# Editing an antibody against a DUF2922 domain-containing protein

A methionine sits on a strand of this DUF2922 domain-containing protein, just past a loop lined with acidic residues. Our binder, an antibody Fv, faces that surface. Every structure and binding outcome here is computed, and none has been measured.

Target sequence: MASEKFIVLQFKKNRGQIVPGEMRQASNAVSAEKIAAAMAPRVIGVAAYSVMVDEETGDMASPRLISQHGETTDIAA

Starting design: VH: QVQLQESGAGLVKPSETLSLTCGVAGGYIWFYSWSWIRQPPGKGLEWIGEIYPLGKTNYNPSLKSRVTISVDTSKSQFSLKLSSVTAADTAVYYCARLTRLSGRGLAFAYWGQGTLVTVSS VL: DIQMTQSPSILSASVGDRVTITCRASQSISNSLAWYQQKPGKAPTLVIYDASSLESGVPSRFSGTESGTEFTLTISSLQPDDFATYYCQQSSSIPYTFGQGTKLEIK

Co-folded model of the target and the binder:
Amino acid sequence: MASEKFIVLQFKKNRGQIVPGEMRQASNAVSAEKIAAAMAPRVIGVAAYSVMVDEETGDMASPRLISQHGETTDIAA
Amino acid sequence: QVQLQESGAGLVKPSETLSLTCGVAGGYIWFYSWSWIRQPPGKGLEWIGEIYPLGKTNYNPSLKSRVTISVDTSKSQFSLKLSSVTAADTAVYYCARLTRLSGRGLAFAYWGQGTLVTVSS
Amino acid sequence: DIQMTQSPSILSASVGDRVTITCRASQSISNSLAWYQQKPGKAPTLVIYDASSLESGVPSRFSGTESGTEFTLTISSLQPDDFATYYCQQSSSIPYTFGQGTKLEIK
Repeated sequence: MASEKFIVLQFKKNRGQIVPGEMRQASNAVSAEKIAAAMAPRVIGVAAYSVMVDEETGDMASPRLISQHGETTDIAA
Repeated sequence: QVQLQESGAGLVKPSETLSLTCGVAGGYIWFYSWSWIRQPPGKGLEWIGEIYPLGKTNYNPSLKSRVTISVDTSKSQFSLKLSSVTAADTAVYYCARLTRLSGRGLAFAYWGQGTLVTVSS
Repeated sequence: DIQMTQSPSILSASVGDRVTITCRASQSISNSLAWYQQKPGKAPTLVIYDASSLESGVPSRFSGTESGTEFTLTISSLQPDDFATYYCQQSSSIPYTFGQGTKLEIK
């Protein structure tokens, strides 16, 4: 079974490139958007996504962008 | 097209910490759960544990007080630390990904080549 | 923990033989069972998942069956490339556990 989850992904600069940093979970889409907006002044980049999570493995798929601030990279495969 | 490669010191002294890193190519590391599996020379396979994308870890109860698995997304790597090692921890260590195949089948479809770690004085 | 017991530990056979390796789970695991092949100095490779489903690229002479908590791997006509050690593994619950292995040797 897969379930919808909401995440906030920070981005950082590593050797001149923008790469993913810390990830945290939010309780819903609105909360994810609020967390991302609140973090935006303090980070190089941050984005909020919804994802589908496999309940047996924890694997994530189908990221959908909710909001985006600053410098980010595309995480969709 | 996921490719896994173990690295780290091949020789560790007793009572010290074994530390290994798995480099991940061909996909986003943080989308997937990742496992460590070991095999003592001439013996069978033992699942050590796994780390989920959101940071949850599951460890084999036989080892869990000594095991830490972590991920570094910026380097596309995940790591194993095994503390207080003894000769019993000498093994080939593999990183691997548990994969959902064909609807519901779970299996380790991707393995690194393995790295031998010897615990010796 | 779910124990996986393989038999036999060592199996000697000739090219062309039909061989069967058995794995028993200590409790129900439904069809959450995989078979792996491992050659010396190499990582295991997946042969069968879901007890009977053949992994992509695996020859059709390999097959798997289940009956209750008993699982079998069968090679219908043994080829030189098939001499290796085989492991079953349950994926029903953590800790994931493997059988002790069956070494398939040339007679």

Antibody residues are marked VH or VL and numbered sequentially along each chain, rather than by an antibody scheme. The methionine is target M60. Each step edits the template, meaning the best design so far, and is compared with it. Edits carry forward only when they improve on it.

## Step 1: VH P53D

Is the VH P53D variant worth synthesizing if my goal is tighter binding?

Prediction: No, it probably binds far worse.

In CDR-H2, VH P53 rests against target G58 and M60. With aspartate, the antibody has no reliable placement. Trading a rigid, nonpolar ring for a negative charge likely suits neither the methionine nor its acidic surroundings.

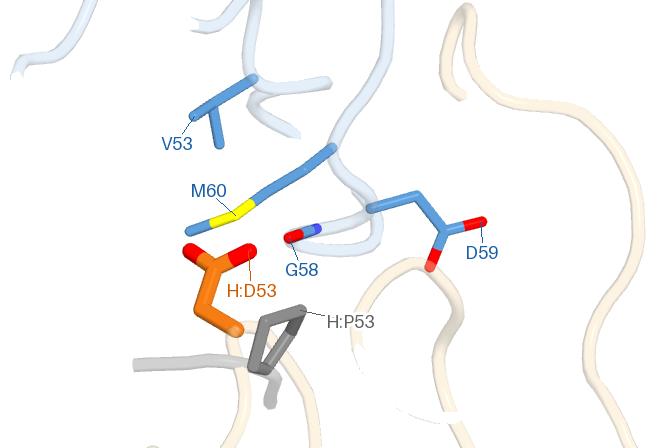
VH P53D overlaid on the template's pose, with the old side chain gray, the new one orange, and target G58, D59 and M60 blue. Dashes in these pictures mark polar contacts in a single prediction; the text counts only contacts that most of the models share.

## Step 2: VH W30K and F31G

Is the VH W30K/F31G variant predicted to bind the target more strongly?

Prediction: No, it appears to bind more weakly.

In CDR-H1, VH W30 covers target L9, M23 and I75, while VH F31 meets target M60, P63 and I75. The variant's pose is uncertain. Lost hydrophobic packing is a plausible cause, though neither edit is isolated.

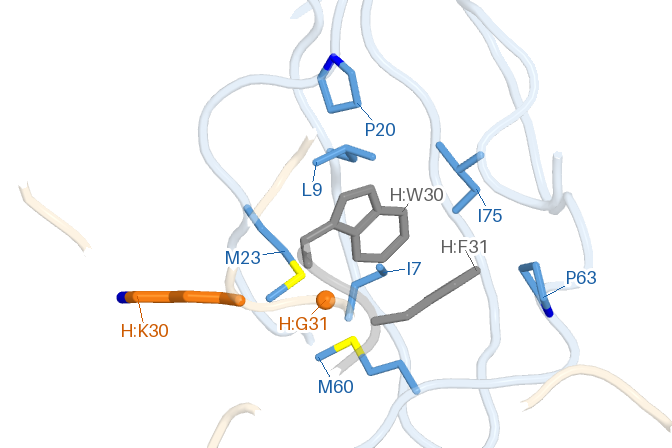
VH W30K and F31G near target L9, M23, M60 and I75.

## Step 3: VH F31Y and L98D

Is VH F31Y/L98D harmful or helpful?

Prediction: Very harmful, apparently.

VH F31 hydrogen-bonds to target M60, backbone to backbone, and VH L98 in CDR-H3 grazes target T57 and D59. No dependable pose emerges afterward. The added hydroxyl may disturb nonpolar packing, or the aspartate may repel target D59.

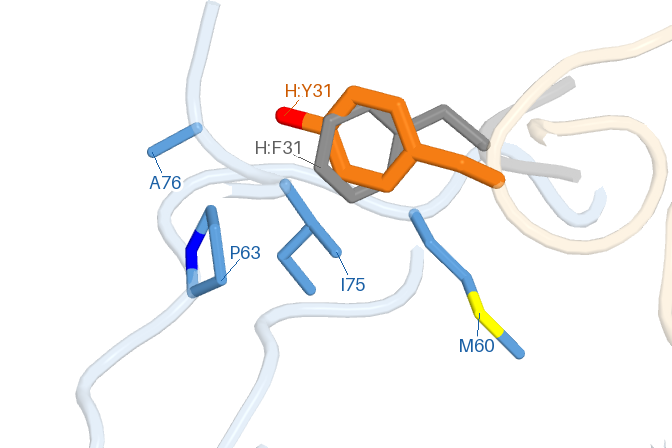
VH F31Y beside target M60, P63 and I75.

## Step 4: VH S33Y

Is VH S33Y worth synthesizing for tighter binding?

Prediction: No, it probably binds much worse.

VH S33, in CDR-H1, hydrogen-bonds to target D59 and the backbone of target T57. The tyrosine variant cannot be placed with confidence, suggesting that a large ring does not fit where serine tucks against the loop.

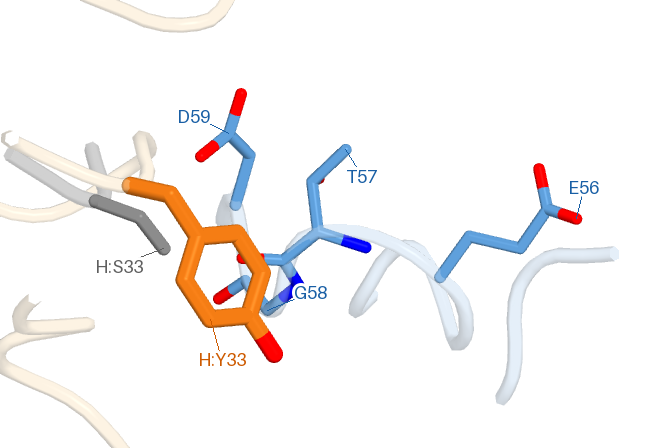
VH S33Y overlaid on the template's pose, with target T57, G58 and D59.

## Step 5: VH Y32G and S33F

Is VH Y32G/S33F predicted to bind more strongly?

Prediction: No, it appears to bind more weakly.

These CDR-H1 edits remove a ring that leans on target D59 and the serine's hydrogen-bonding hydroxyl. The new contacts are unresolved, and either loss, or phenylalanine's bulk, could be responsible.

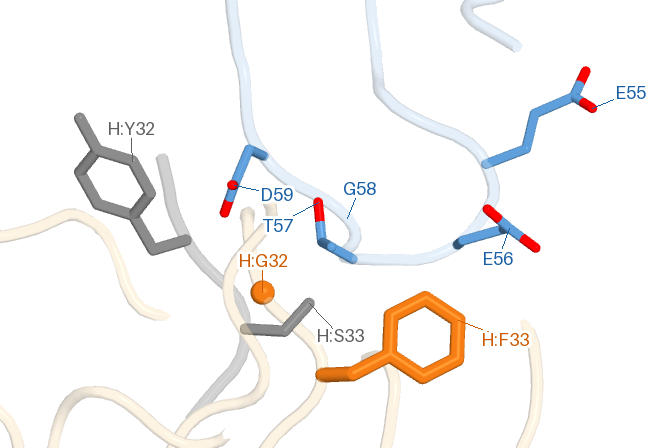
VH Y32G and S33F near target E56, T57 and D59.

## Step 6: VH F31I and P53V

Is VH F31I/P53V harmful or helpful?

Prediction: Strongly harmful, apparently.

VH F31 and P53 both press against target M60. Their replacements remain nonpolar, yet give no trustworthy pose. Shape may matter here as well as hydrophobicity, though the pair's effects cannot be separated.

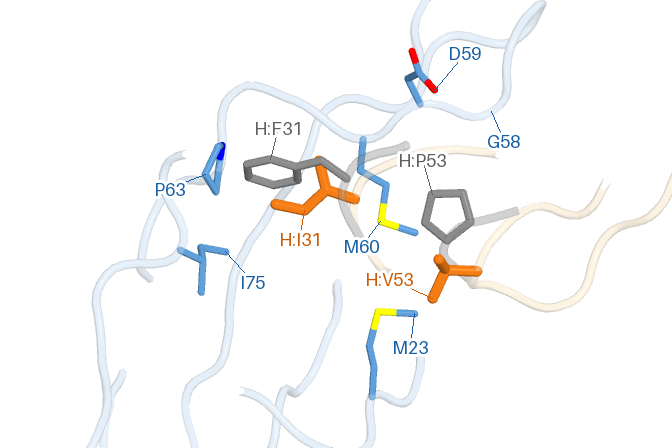
VH F31I and P53V with target G58, M60 and I75.

## Step 7: VH Y32E and Y52H

Is VH Y32E/Y52H worth making if I want tighter binding?

Prediction: No, it probably binds worse.

VH Y32 contacts target D59. In CDR-H2, VH Y52 lies against target T57 and G58 and hydrogen-bonds to the target E56 backbone. The variant's placement is unclear. Glutamate may repel the nearby acid, or the shorter histidine may miss the hydrogen bond.

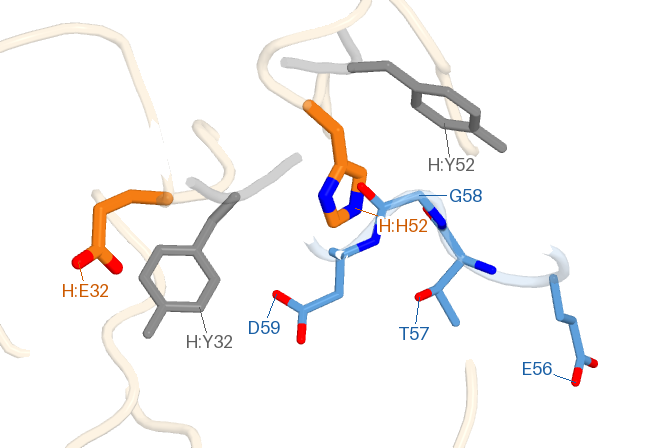
VH Y32E and Y52H alongside target E56 through D59.

## Step 8: VH S33R and Y52F

Is VH S33R/Y52F predicted to bind more strongly?

Prediction: No, it appears to bind far more weakly.

Both original residues hydrogen-bond to the target loop's backbone, and both edits remove a hydroxyl. No convincing pose remains. Arginine complements the loop's charge but may be too large for the serine's place.

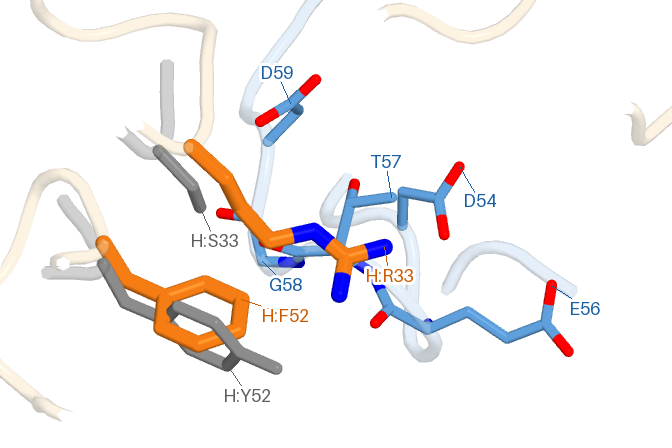
VH S33R and Y52F overlaid on the template's pose, with target E56, T57 and D59.

## Step 9: VH P53H

Is VH P53H harmful or helpful?

Prediction: Very harmful, apparently.

Proline's fit against target G58 and M60 gives way to an uncertain interface. Histidine shares aspartate's fate without its negative charge, which points to proline's compact shape or its constraint on the backbone.

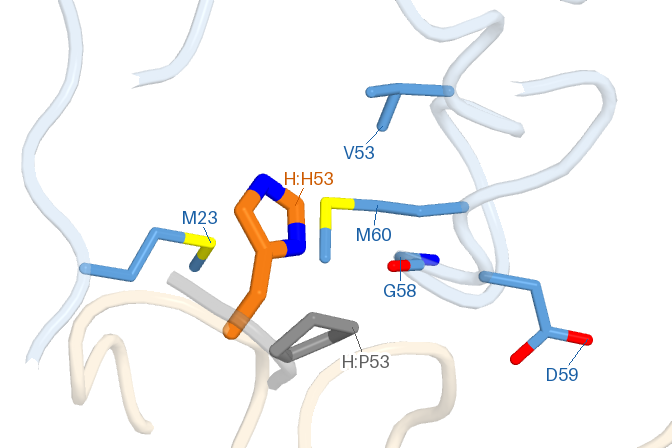
VH P53H near target M23, G58 and M60.

## Step 10: VH L98W

Is VH L98W worth synthesizing for tighter binding?

Prediction: No, it probably binds far worse.

VH L98 only brushes target T57 and D59, yet tryptophan leaves no reliable pose. Such light contacts do not explain the drop. Perhaps leucine helps position the surrounding antibody loops.

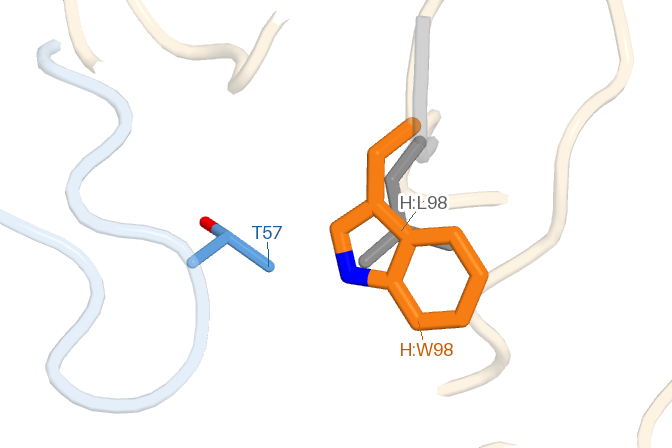
VH L98W overlaid on the template's pose, beside target T57.

## Step 11: VH Y32R

Is the VH Y32R variant predicted to bind the target more strongly?

Prediction: Yes, it appears to bind more strongly.

Where tyrosine leans on target D59, arginine hydrogen-bonds to the target M60 backbone. Elsewhere, VH R97 gains a salt bridge to target D59 and VH Y28 a hydrogen bond to the target A76 backbone, while VH L106 loses its packing against target T57. A long, positive hydrogen-bond donor plausibly suits this acidic stretch. VH Y32R joins the template.

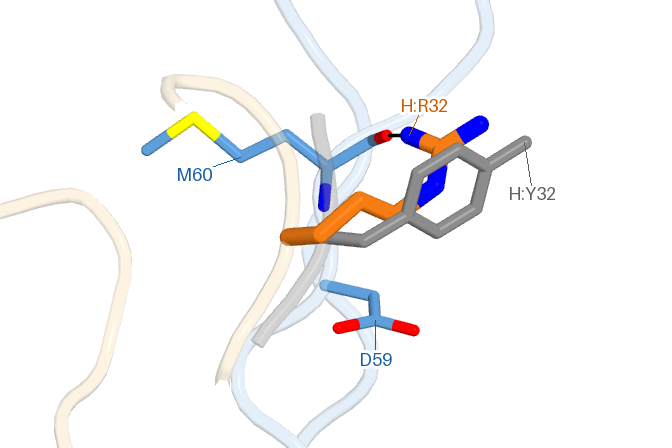
VH Y32R with target D59 and M60.

## Step 12: VH S33Y on the new template

With VH R32 in place, is VH S33Y harmful or helpful?

Prediction: Very harmful again, apparently.

Serine still hydrogen-bonds to target T57 and D59 in the template, and tyrosine again leaves the pose unresolved. The new neighbor does not seem to make room for bulk.

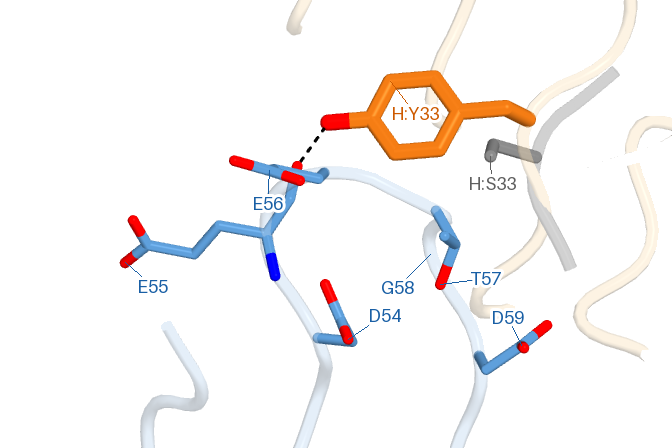
VH S33Y beside target D54 through D59.

## Step 13: VH R100K

Is VH R100K worth making if my goal is tighter binding?

Prediction: No, it probably binds worse.

Like arginine, lysine at this CDR-H3 position forms salt bridges with target D54 and E56, and it also packs against them. However, hydrogen bonds from VH S33 to target D59 and from VH Y52 to the target E56 backbone disappear. The shorter side chain may shift how the loop sits.

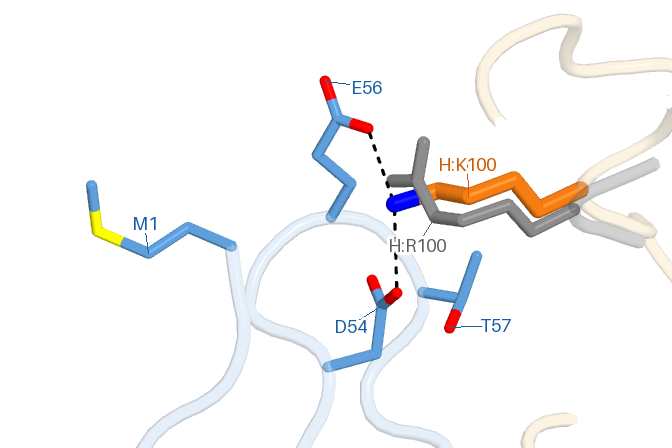
VH R100K near target D54, E56 and T57.

## Step 14: VH R100N

Is VH R100N predicted to bind more strongly?

Prediction: No, it appears comparable.

The salt bridges to target D54 and E56 vanish, and asparagine merely skims target A76. The antibody adopts a different pose, so the tie does not show that those bridges are dispensable in the original one. The template keeps VH R100.

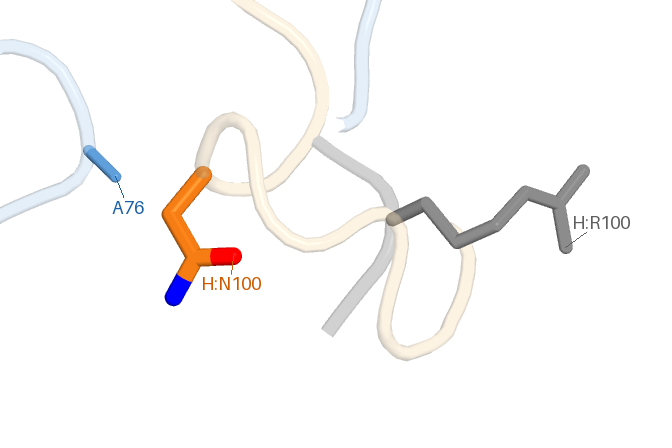
VH R100N near target A76, with the template overlaid on the new pose.

## Step 15: VH Y52K and VL S32R

Is VH Y52K with VL S32R harmful or helpful?

Prediction: Helpful, apparently.

VH K52 keeps the hydrogen bond to the target E56 backbone and the contact with target T57, but not with target G58. In CDR-L1, VL S32 has no consistent target partner, whereas VL R32 forms a salt bridge with target E56.

VH R32 and L106 also settle against target D59 and T57, respectively, while the VH Y28 and R97 interactions from step 11 lapse. Positive charge around the acidic loop likely helps, although neither edit can take sole credit. Both enter the template.

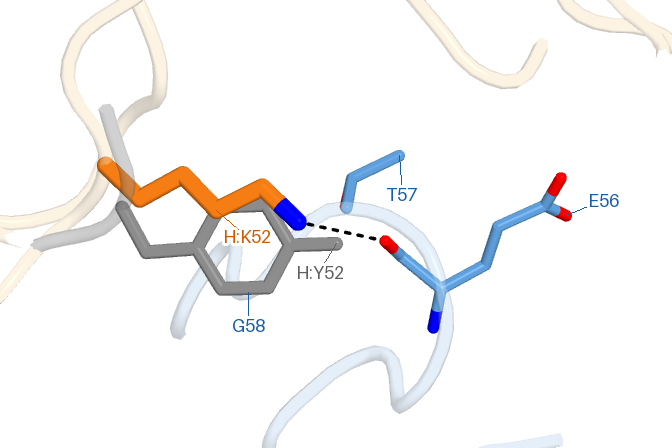
VH Y52K with target E56, T57 and G58.

## Step 16: VH W30Q

Is VH W30Q worth synthesizing for tighter binding?

Prediction: Yes, likely worth it.

In the current template, VH W30 rests on target P20 and I75. Glutamine instead hydrogen-bonds to the backbone of target P20 and G21. Its slim amide seems to suit that exposed backbone, even though VH F31 loses contact with target I7 and VH S33 loses its hydrogen bond to target T57. The template takes VH W30Q.

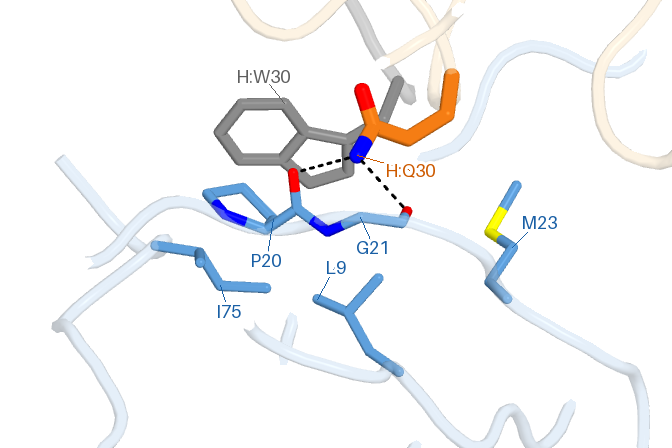
VH W30Q among target P20, G21, M23 and I75.

## Step 17: VH R32E and VL R32K

Is VH R32E with VL R32K predicted to bind more strongly?

Prediction: No, it appears to bind far more weakly.

VH R32 engages target D59 and M60, and VL R32 pairs with target E56. The variant has no dependable pose. Charge reversal beside target D59 is the likelier culprit, but the lysine is not tested alone.

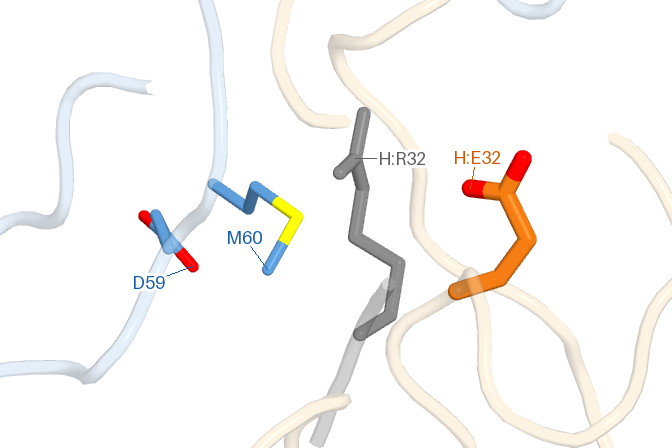
VH R32E beside target D59 and M60.

## Step 18: VH P53M

Is VH P53M harmful or helpful?

Prediction: Harmful, apparently.

Methionine keeps contact with target M60 and trades target G58 for I7 and M23. CDR-H1 gains contacts too, but VH K52 lets go of target E56 and T57, and VH Y28 of target I75. The extra packing may not repay the loss of proline's shape.

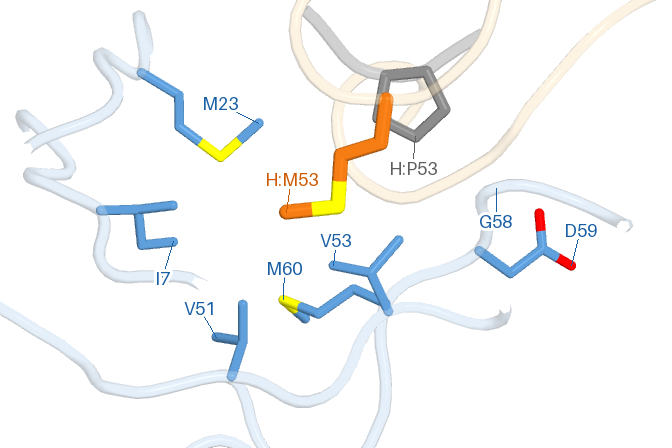
VH P53M among target I7, M23, G58 and M60.

## What this target wants

The best design comes from step 16. It carries VH W30Q, VH Y32R, VH Y52K and VL S32R, ranks far above the start, and has a confidently predicted interface.

Final design: VH: QVQLQESGAGLVKPSETLSLTCGVAGGYIQFRSWSWIRQPPGKGLEWIGEIKPLGKTNYNPSLKSRVTISVDTSKSQFSLKLSSVTAADTAVYYCARLTRLSGRGLAFAYWGQGTLVTVSS VL: DIQMTQSPSILSASVGDRVTITCRASQSISNRLAWYQQKPGKAPTLVIYDASSLESGVPSRFSGTESGTEFTLTISSLQPDDFATYYCQQSSSIPYTFGQGTKLEIK

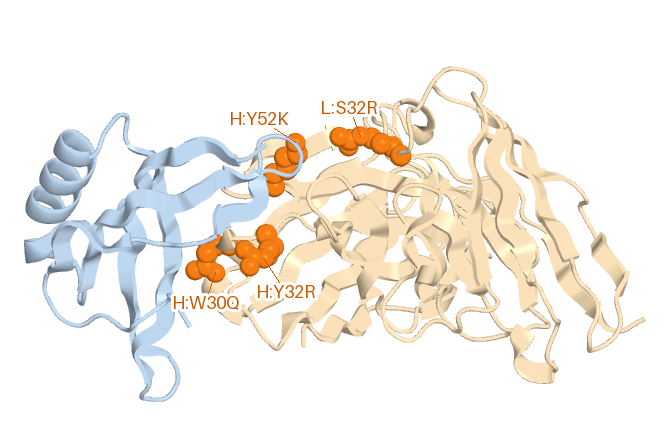
The final complex, with the target pale blue, the antibody pale orange, and side chains that differ from the start as orange spheres.

The predictions favor a closely fitted nonpolar center, with VH F31, P53 and L54 around target M60. Beside it, they favor the small, hydrogen-bonding VH S33 at target D59, and the amide of VH Q30 along the backbone of target P20 and G21.

Around the acidic loop, they favor well-placed positive side chains: VH R32 by target D59, VH R100 at target D54 and E56, and VH K52 with VL R32, tested together, at target E56. Charge alone seems insufficient, since lysine falls short of VH R100.

They disfavor replacing VH P53 or L98 and enlarging VH S33. Variants that add acids near target D59 or replace VH F31 also fare poorly, although most of that evidence comes from paired edits.